# Editing a minibinder against a Sphingomonas DUF86 protein

An aspartate sits beside a cluster of leucines on the DUF86 domain-containing protein from Sphingomonas, placing a negative charge at the edge of a hydrophobic patch. The wider site is mostly helical, mixing alanine, leucine and isoleucine with further acidic residues. The binder is a 68-residue minibinder.

Target sequence: MRDIIEDARRIESFIDGMTLHDFIASERTLFAVERLLQRITEAAVQIDPNDAEQLSTDLPVAKMRGLGNRLRHEYRDLDRGMVFEIARVEVPALGAAAEIALEIELSDGH

Starting binder: MLTKAEKEAKVSEKTKKVIRKRLRRPPSSPRERRGTILLLALILIQLMRSFGFTPEEAKEFIREVARQ

Co-folded model of the target and the binder:
Amino acid sequence: MRDIIEDARRIESFIDGMTLHDFIASERTLFAVERLLQRITEAAVQIDPNDAEQLSTDLPVAKMRGLGNRLRHEYRDLDRGMVFEIARVEVPALGAAAEIALEIELSDGH
Amino acid sequence: MLTKAEKEAKVSEKTKKVIRKRLRRPPSSPRERRGTILLLALILIQLMRSFGFTPEEAKEFIREVARQ
């Protein structure tokens, strides 16, 4: 449950202070970030497709599933710039939102 | 600037139904719980980015909807 939050924080830590050039130059960092993104996107498999279809077009569930499929299958090179931008911008937002989501879920259990 | 009530009025009933469905009962497995956390996180991002909720407003809104 905290593993989504932990994986997001690990990604942030791994790329902290890097430019795009630094990220592209480090194959080890790229592989670590891709693996952690794969773990995070696996949770999207558990979202009921009917729930996903009922949400607005701004919600990226389908994009999360598509990213996860590409990471798992590796049928073509991913755009390393896109991976870096997801890691730099979207992952911190997801981690912060997941912390709030956990607070709601724990509060409901009390 | 819109009030909390005006922002809440813009949220679709379909989104509210998803919130109620996911929070009506505890998750039945760790995998389901991971999916619930991710789904709620994505809804929170939508509330803040698309509807202008603060984090606190978004959290309270989800709790209010879950009680309906």

All structures and binding effects here are computed, and it would take experiments to confirm them.

At the start, binder helix 3 lies along the hydrophobic surface, helix 2 meets target Asp48 through Leu55, and helix 4 reaches target Ile100 and Ile104. Each mutant is made from the running best and compared with it.

## Glutamine 46 to serine

Binder Gln46, on helix 3, only grazes target Ser56 and Leu59. As a result of the edit to serine, predicted affinity is essentially neither gained nor lost, and the starting design stays. Ser46 just brushes target Leu59, so one marginal contact probably replaces another.

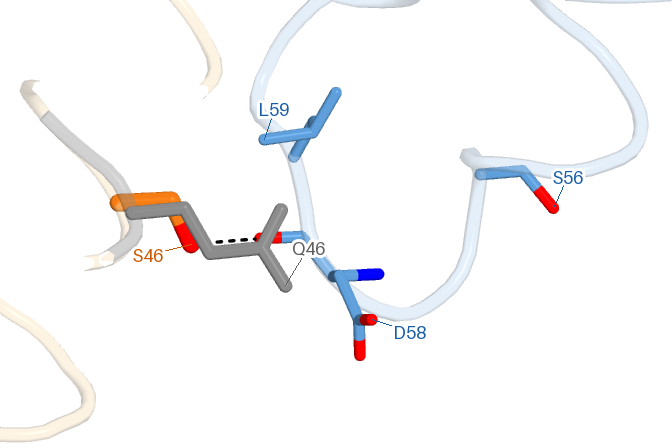
Glutamine 46 to serine near target Ser56, Asp58 and Leu59, with the old side chain gray, the new one orange and target residues blue. Dashes in these pictures mark polar contacts in a single prediction; only those that persist from model to model count as bonds in the text.

## Threonine 15 to valine, glutamine 46 to tyrosine

Binder Thr15, on helix 2, rests on target Leu55, while binder Gln46 hardly reaches the target. Consider this pair of edits, which is predicted to improve binding and gives a new running best. Val15 keeps the Leu55 contact. Tyr46 lies against target Asp58 and Leu59 and hydrogen-bonds to the aspartate. A ring tipped with a hydroxyl plausibly suits this mixed surface, although this mutant cannot separate the edits.

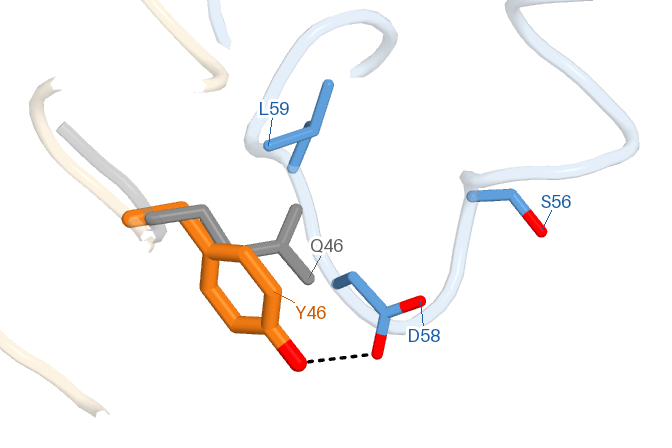
Glutamine 46 to tyrosine beside target Ser56, Asp58 and Leu59.

## Arginine 33 to valine, alanine 41 to phenylalanine, isoleucine 45 to valine, isoleucine 62 to phenylalanine

Binder Arg33 forms a salt bridge with target Glu105. Binder Ala41 and Ile45 together cover target Ala93, Leu94, Ala97 and Ala98, and binder Ile62 meets target Ile104. Compared with the running best, these edits produce far looser predicted binding and are dropped. No reliable binding arrangement emerges. Crowding by a ring at position 41 is one possible cause.

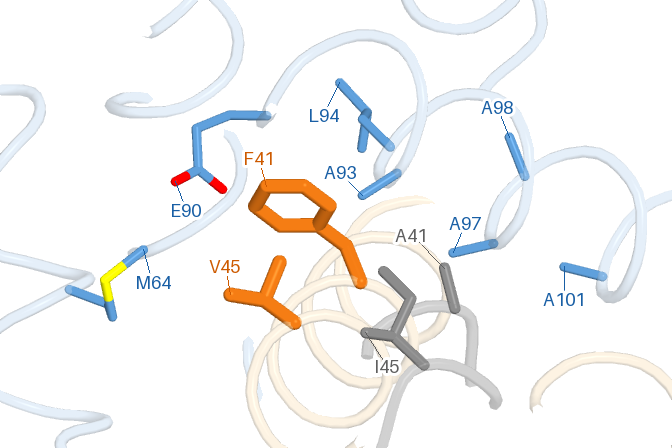
Alanine 41 to phenylalanine and isoleucine 45 to valine, with target Leu94, Ala97 and Ala98.

## Arginine 33 to glutamate

This edit reverses the binder charge paired with target Glu105. It may leave the binder about equally potent, by prediction, and is not kept. Glu33 touches target Met1 and sits near the like-charged Glu105, suggesting that the salt bridge contributes little.

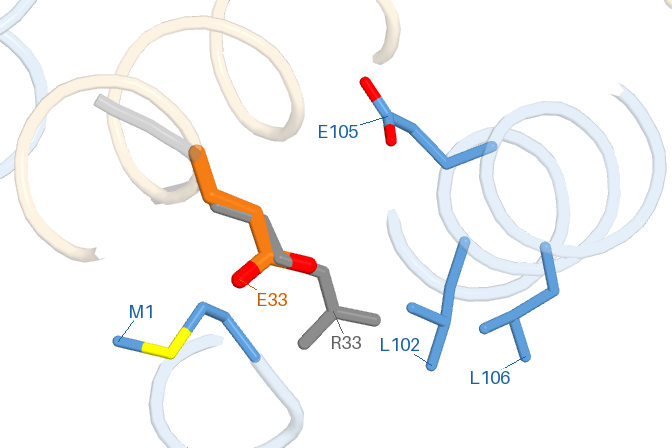
Arginine 33 to glutamate near target Met1 and Glu105.

## Arginine 34 to aspartate, leucine 39 to lysine

Binder Arg34 skims target Asp3, Ile4, Ala43 and Gln46, and binder Leu39 lies on target Ile47 and Asp51. Engineered into the running best, the edits loosen modelled binding and are discarded. Asp34 touches target Arg2, and Lys39 adds a salt bridge to target Asp51, but binder Val15 loses target Leu55. The new bridge may not repay the cost of putting a charge against an isoleucine.

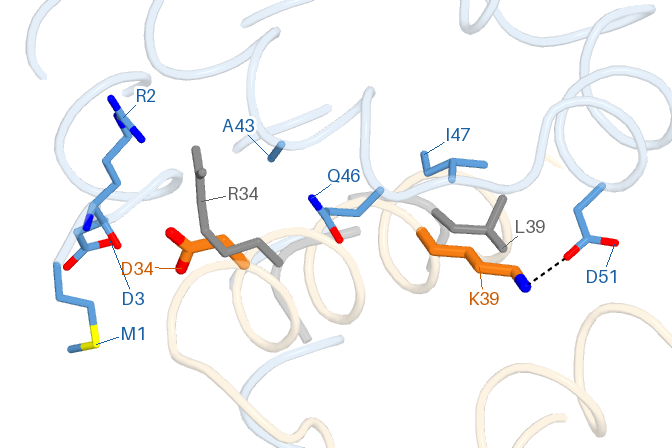
Arginine 34 to aspartate and leucine 39 to lysine, with target Arg2, Ile47 and Asp51.

## Lysine 21 to histidine

Binder Lys21, on helix 2, forms salt bridges with target Asp48 and Asp51. As a result of the edit to histidine, predicted affinity is gained, and this becomes the running best. His21 hydrogen-bonds to Asp51, while binder Arg22 settles against that aspartate and binder Arg34 against target Ala43. The benefit may come from this surrounding packing, since exposed salt bridges often yield little net energy.

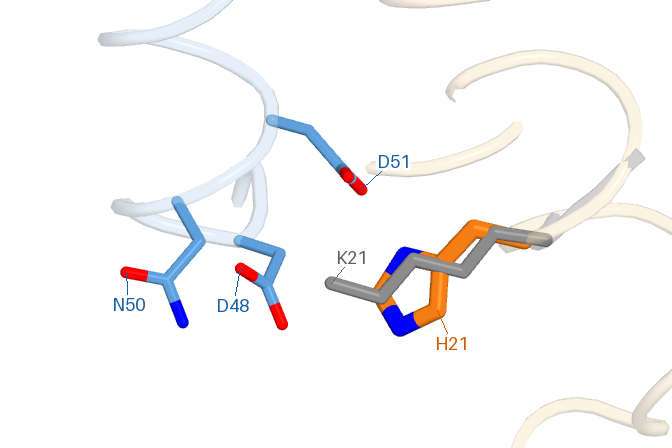
Lysine 21 to histidine beside target Asp48, Asn50 and Asp51.

## Tyrosine 46 to phenylalanine, arginine 49 to glutamate

Binder Tyr46 hydrogen-bonds to target Asp58, and binder Arg49 pairs with target Glu90. Consider replacing both, which greatly worsens computed binding and is not carried forward. Phe46 keeps the ring's packing without the hydrogen bond, and Glu49 finds no lasting partner. Either lost polar interaction could matter, as could placing an acid near Glu90.

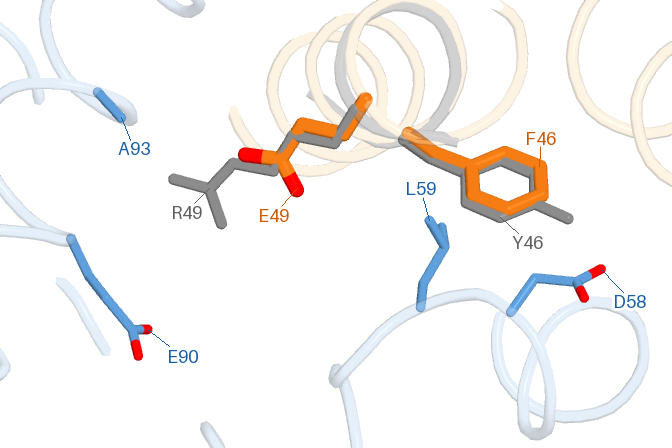
Tyrosine 46 to phenylalanine and arginine 49 to glutamate, with target Asp58, Leu59 and Glu90.

## Arginine 34 to valine, leucine 42 to isoleucine

Binder Arg34 touches target Ala43 and hydrogen-bonds to target Gln46 and the Arg39 backbone. Binder Leu42 nestles against target Leu59, Pro60 and Met64. Against the running best, the edits produce much looser predicted binding and are dropped. Val34 retains only Ala43, Ile42 trades target Pro60 for Val61, and binder Lys14 loses target Gln54, Leu55 and Asp58. Both new side chains branch near the backbone, which may disturb how helix 3 sits.

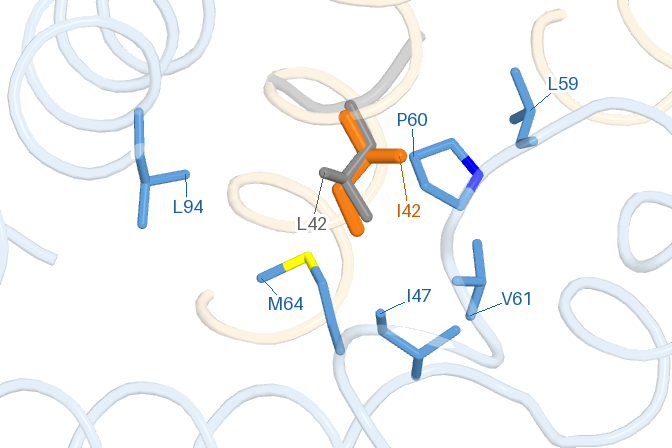
Leucine 42 to isoleucine among target Leu59, Pro60, Val61 and Met64.

## Valine 15 to threonine

Binder Val15 rests on target Leu55. Restoring threonine is predicted to leave the binder about equally potent, so valine stays. Thr15 only grazes target Leu55 and Asp58. This tolerance suggests that binder Tyr46 supplies most of the gain from the earlier paired edit.

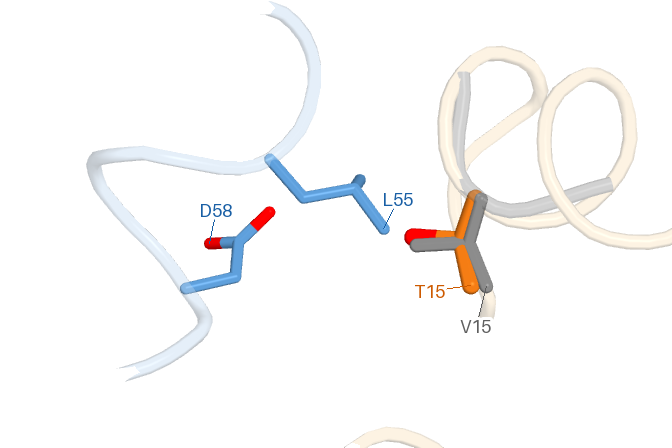
Valine 15 to threonine near target Leu55 and Asp58.

## Proline 30 to asparagine, arginine 34 to tyrosine, alanine 41 to isoleucine, isoleucine 62 to tyrosine

Binder Pro30 has no stable target contact. Binder Arg34 meets target Arg39, Ala43 and Gln46, Ala41 faces target Ala97 and Ala98, and Ile62 touches target Ile104. Engineered into the running best, the edits sharply loosen modelled binding and are discarded. Asn30 remains unengaged, Tyr34 contacts target Ile4 and Ala43 without hydrogen bonds, Ile41 adds target Leu94, and Tyr62 keeps Ile104. Bulk at position 41 is again a suspect, though never tested alone.

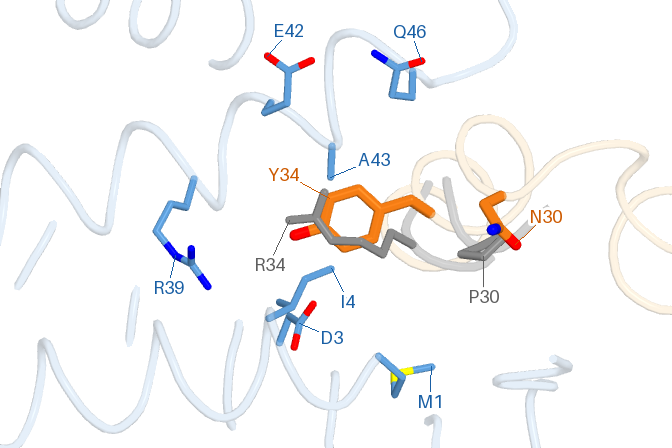
Arginine 34 to tyrosine and proline 30 to asparagine, with target Ile4, Ala43 and Gln46.

## Isoleucine 37 to phenylalanine, leucine 38 to tyrosine, tyrosine 46 to valine, isoleucine 62 to phenylalanine

Binder Ile37 covers target Ala101, Leu102 and Glu105, and Leu38 sits among target Ala43, Ala44, Ile47, Met64 and Leu94. Binder Tyr46 and Ile62 meet target Asp58 and Ile104, respectively. As a result of these edits, predicted affinity is lost, and none is kept. Phe37 reaches target Met1 and Ile4, and Phe62 stays on Ile104, but Tyr38 loses Met64 and Val46 loses Asp58. The added aromatic surface apparently cannot compensate.

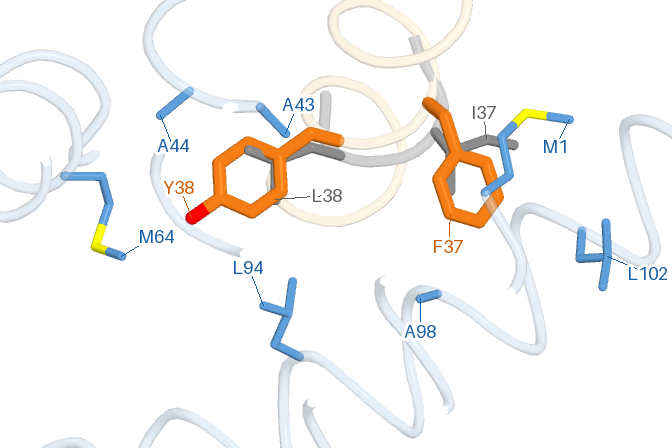
Leucine 38 to tyrosine and isoleucine 37 to phenylalanine, with target Met1, Met64, Leu94 and Leu102.

## Valine 18 to leucine, glycine 35 to alanine, leucine 38 to phenylalanine, tyrosine 46 to threonine

Binder Val18 touches target Asp51, Gln54 and Leu55, and Gly35 skims target Ala43, Gln46 and Ile47. Binder Leu38 reaches target Met64, and Tyr46 bonds to target Asp58. Consider this combination, which is predicted to worsen binding greatly and is dropped. Leu18 loses Gln54, Ala35 only brushes target Gln46, Phe38 gains target Ile4 but loses Met64, and Thr46 shifts to target Thr57. Positions 38 and 46 again change together, so their effects remain entangled.

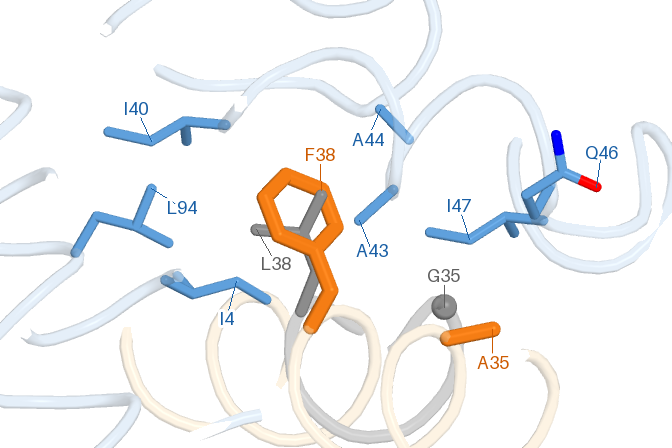
Leucine 38 to phenylalanine and glycine 35 to alanine, with target Ile4, Ala43, Gln46 and Ile47.

## Arginine 31 to phenylalanine, arginine 33 to serine, arginine 34 to glutamate, arginine 49 to methionine

These binder arginines engage target Glu42, Glu105, Gln46 and Glu90, respectively. Compared with the running best, replacing them produces far looser computed binding, so the arginines stay. The mutant cannot be placed on the target with confidence. Removing so much positive charge probably weakens attraction to this acidic site.

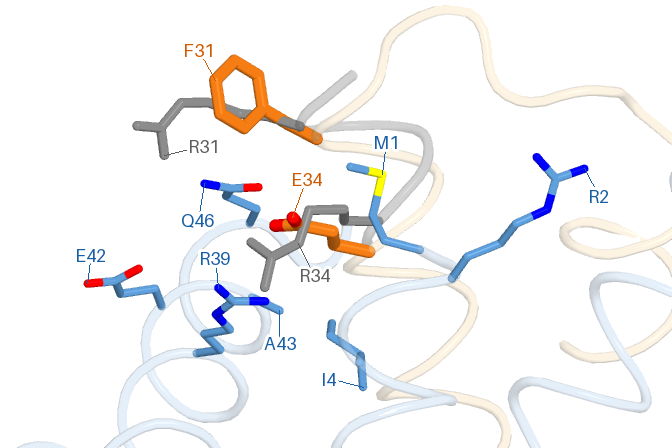
Arginine 34 to glutamate and arginine 31 to phenylalanine, with target Arg39, Glu42 and Gln46.

## Isoleucine 37 to arginine, leucine 39 to phenylalanine

Binder Ile37 lies on target Ala101, Leu102 and Glu105, and Leu39 on target Ile47 and Asp51. The edits are expected to render the binder less potent and are not kept. Arg37 bridges target Asp3 and Glu105, and Phe39 extends to target Leu59 and Val61. However, binder Lys14 releases target Thr57 and Asp58, and binder Arg22 loses its packing on Asp51. Gains on helix 3 may come at the expense of helix 2.

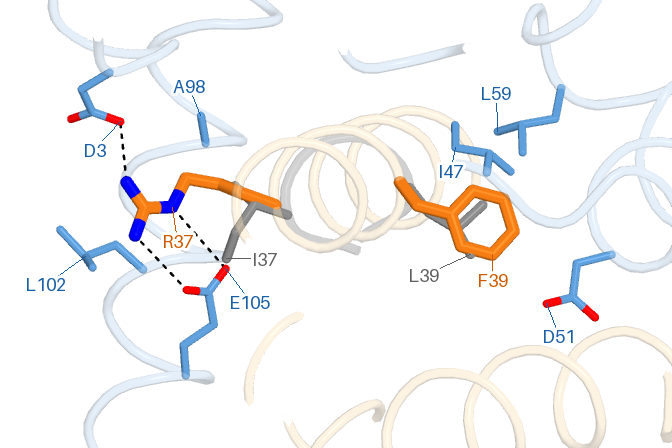
Isoleucine 37 to arginine and leucine 39 to phenylalanine, with target Asp3, Ile47, Leu59 and Glu105.

## Histidine 21 to arginine, arginine 31 to glutamate, arginine 34 to glutamate, tyrosine 46 to leucine

The original binder residues make polar contacts with target Asp51, Glu42, Gln46 and Asp58, respectively. Engineered into the running best, the edits loosen predicted binding and are discarded. Arg21 forms a salt bridge with Asp51, while Glu31 loses Glu42 and Leu46 loses Asp58. Glu34 hydrogen-bonds to the target Ile4 backbone but approaches target Asp3. The lost polar contacts plausibly outweigh the new ones.

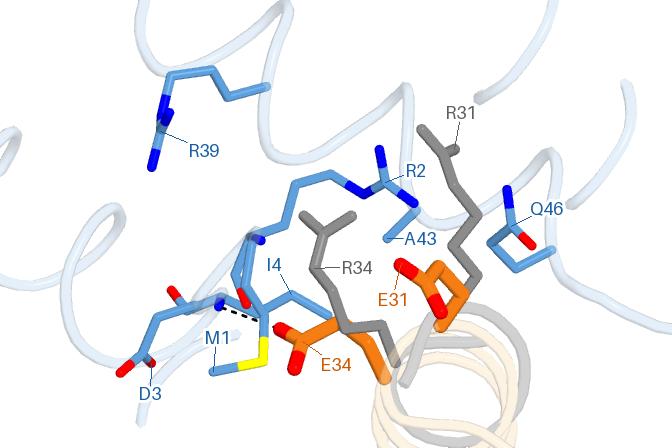
Arginine 34 to glutamate and arginine 31 to glutamate, with target Asp3, Ile4 and Gln46.

## Lysine 14 to serine, valine 15 to tyrosine, arginine 31 to histidine, arginine 33 to aspartate

Binder Lys14 engages target Gln54, Leu55, Thr57 and Asp58, and Val15 touches Leu55. Binder Arg31 and Arg33 pair with target Glu42 and Glu105. As a result of the edits, much predicted affinity is lost, and the running best stands. Tyr15 covers Leu55 and Asp58, but Ser14 scarcely reaches the target, His31 loses its salt bridge and Asp33 faces a like charge. Reduced charge complementarity is a likely contributor.

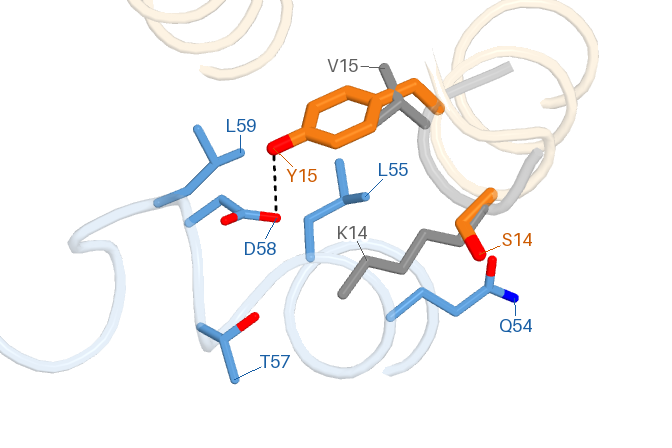
Lysine 14 to serine and valine 15 to tyrosine, with target Gln54, Leu55, Thr57 and Asp58.

## Leucine 2 to proline, histidine 21 to arginine, arginine 34 to glutamate, arginine 63 to lysine

Binder Leu2, in a loop, makes no persistent target contact. Binder His21 hydrogen-bonds to target Asp51, Arg34 to target Arg39 and Gln46, and Arg63 to target Ser107. Consider these edits together, which improve modelled binding and give a new running best.

Pro2 stays unengaged. Arg21 pairs with target Asp51 and hydrogen-bonds to Gln54, binder Arg22 gains packing on target Asp48, and Lys63 rests on target Ile104. Glu34 lies against target Ile4 and Ala43 despite nearby Asp3. No single edit can take the credit. Arg21 and Glu34 also occur in the discarded mutant carrying Glu31 and Leu46, which hints that the latter pair is the liability there.

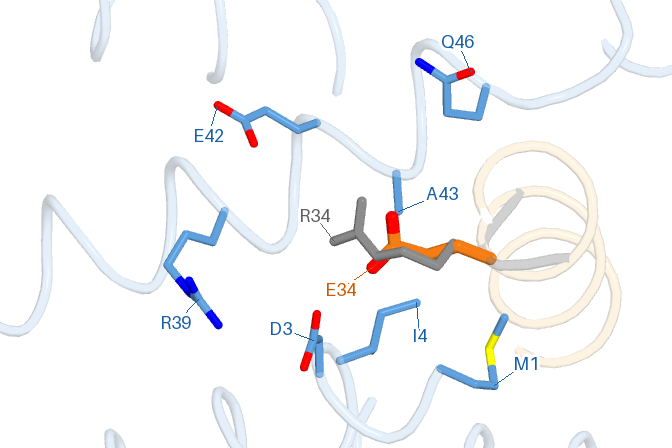
Arginine 34 to glutamate near target Asp3, Ile4 and Ala43.

## Arginine 33 to glutamate, beside Glu34

Binder Arg33 now touches target Met1 and forms a salt bridge with target Glu105. Compared with the running best, glutamate produces roughly equivalent predicted binding and is not kept. Glu33 still lies against both residues despite the like charge, again suggesting that this bridge is dispensable.

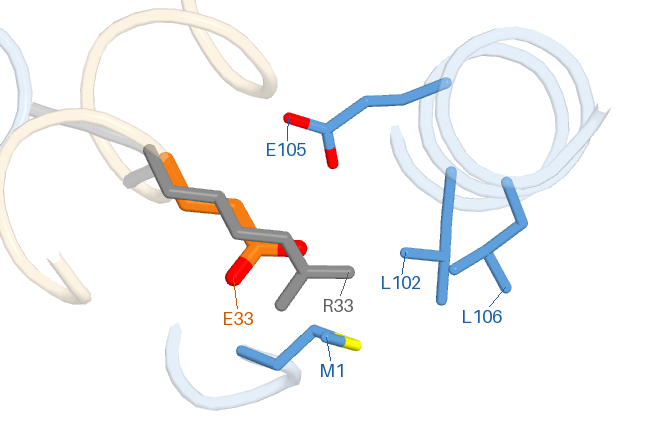
Arginine 33 to glutamate with target Met1, Leu102 and Glu105.

## What the target wants from a binder

Overall best design: MPTKAEKEAKVSEKVKKVIRRRLRRPPSSPREREGTILLLALILIYLMRSFGFTPEEAKEFIKEVARQ

It carries leucine 2 to proline, threonine 15 to valine, lysine 21 to arginine (by way of histidine), arginine 34 to glutamate, glutamine 46 to tyrosine and arginine 63 to lysine. Its predicted binding is far better than at the start, with a confidently modelled interface.

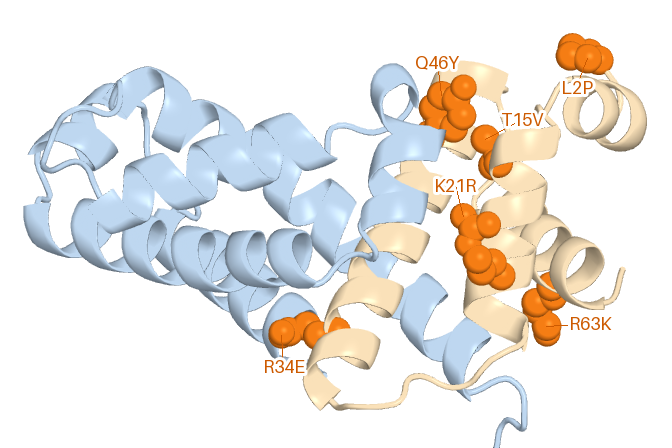
The whole final complex, with the target pale blue, the binder pale orange and side chains that differ from the start as orange spheres.

The predictions favor an aliphatic face on binder helix 3, formed by Ile37, Leu38, Leu39, Leu42 and Ile45, with a small Ala41 opposite target Ala97 and Ala98. At its edge they favor tyrosine at binder position 46, covering target Leu59 while bonding to Asp58.

Around this core, they favor binder side chains that complement the target's acids: Lys14 for target Asp58, histidine or arginine at 21 for target Asp51, Arg31 near target Glu42 and Arg49 for target Glu90. Binder position 15 accepts valine or threonine, 33 tolerates glutamate, and 34 can carry glutamate in some combinations.

The predictions disfavor rings or charges in the aliphatic core, bulk at position 41, loss of the Tyr46 hydroxyl and broad removal of positive charge. These cautions rest on combined edits, so each is an inference about which change does the harm.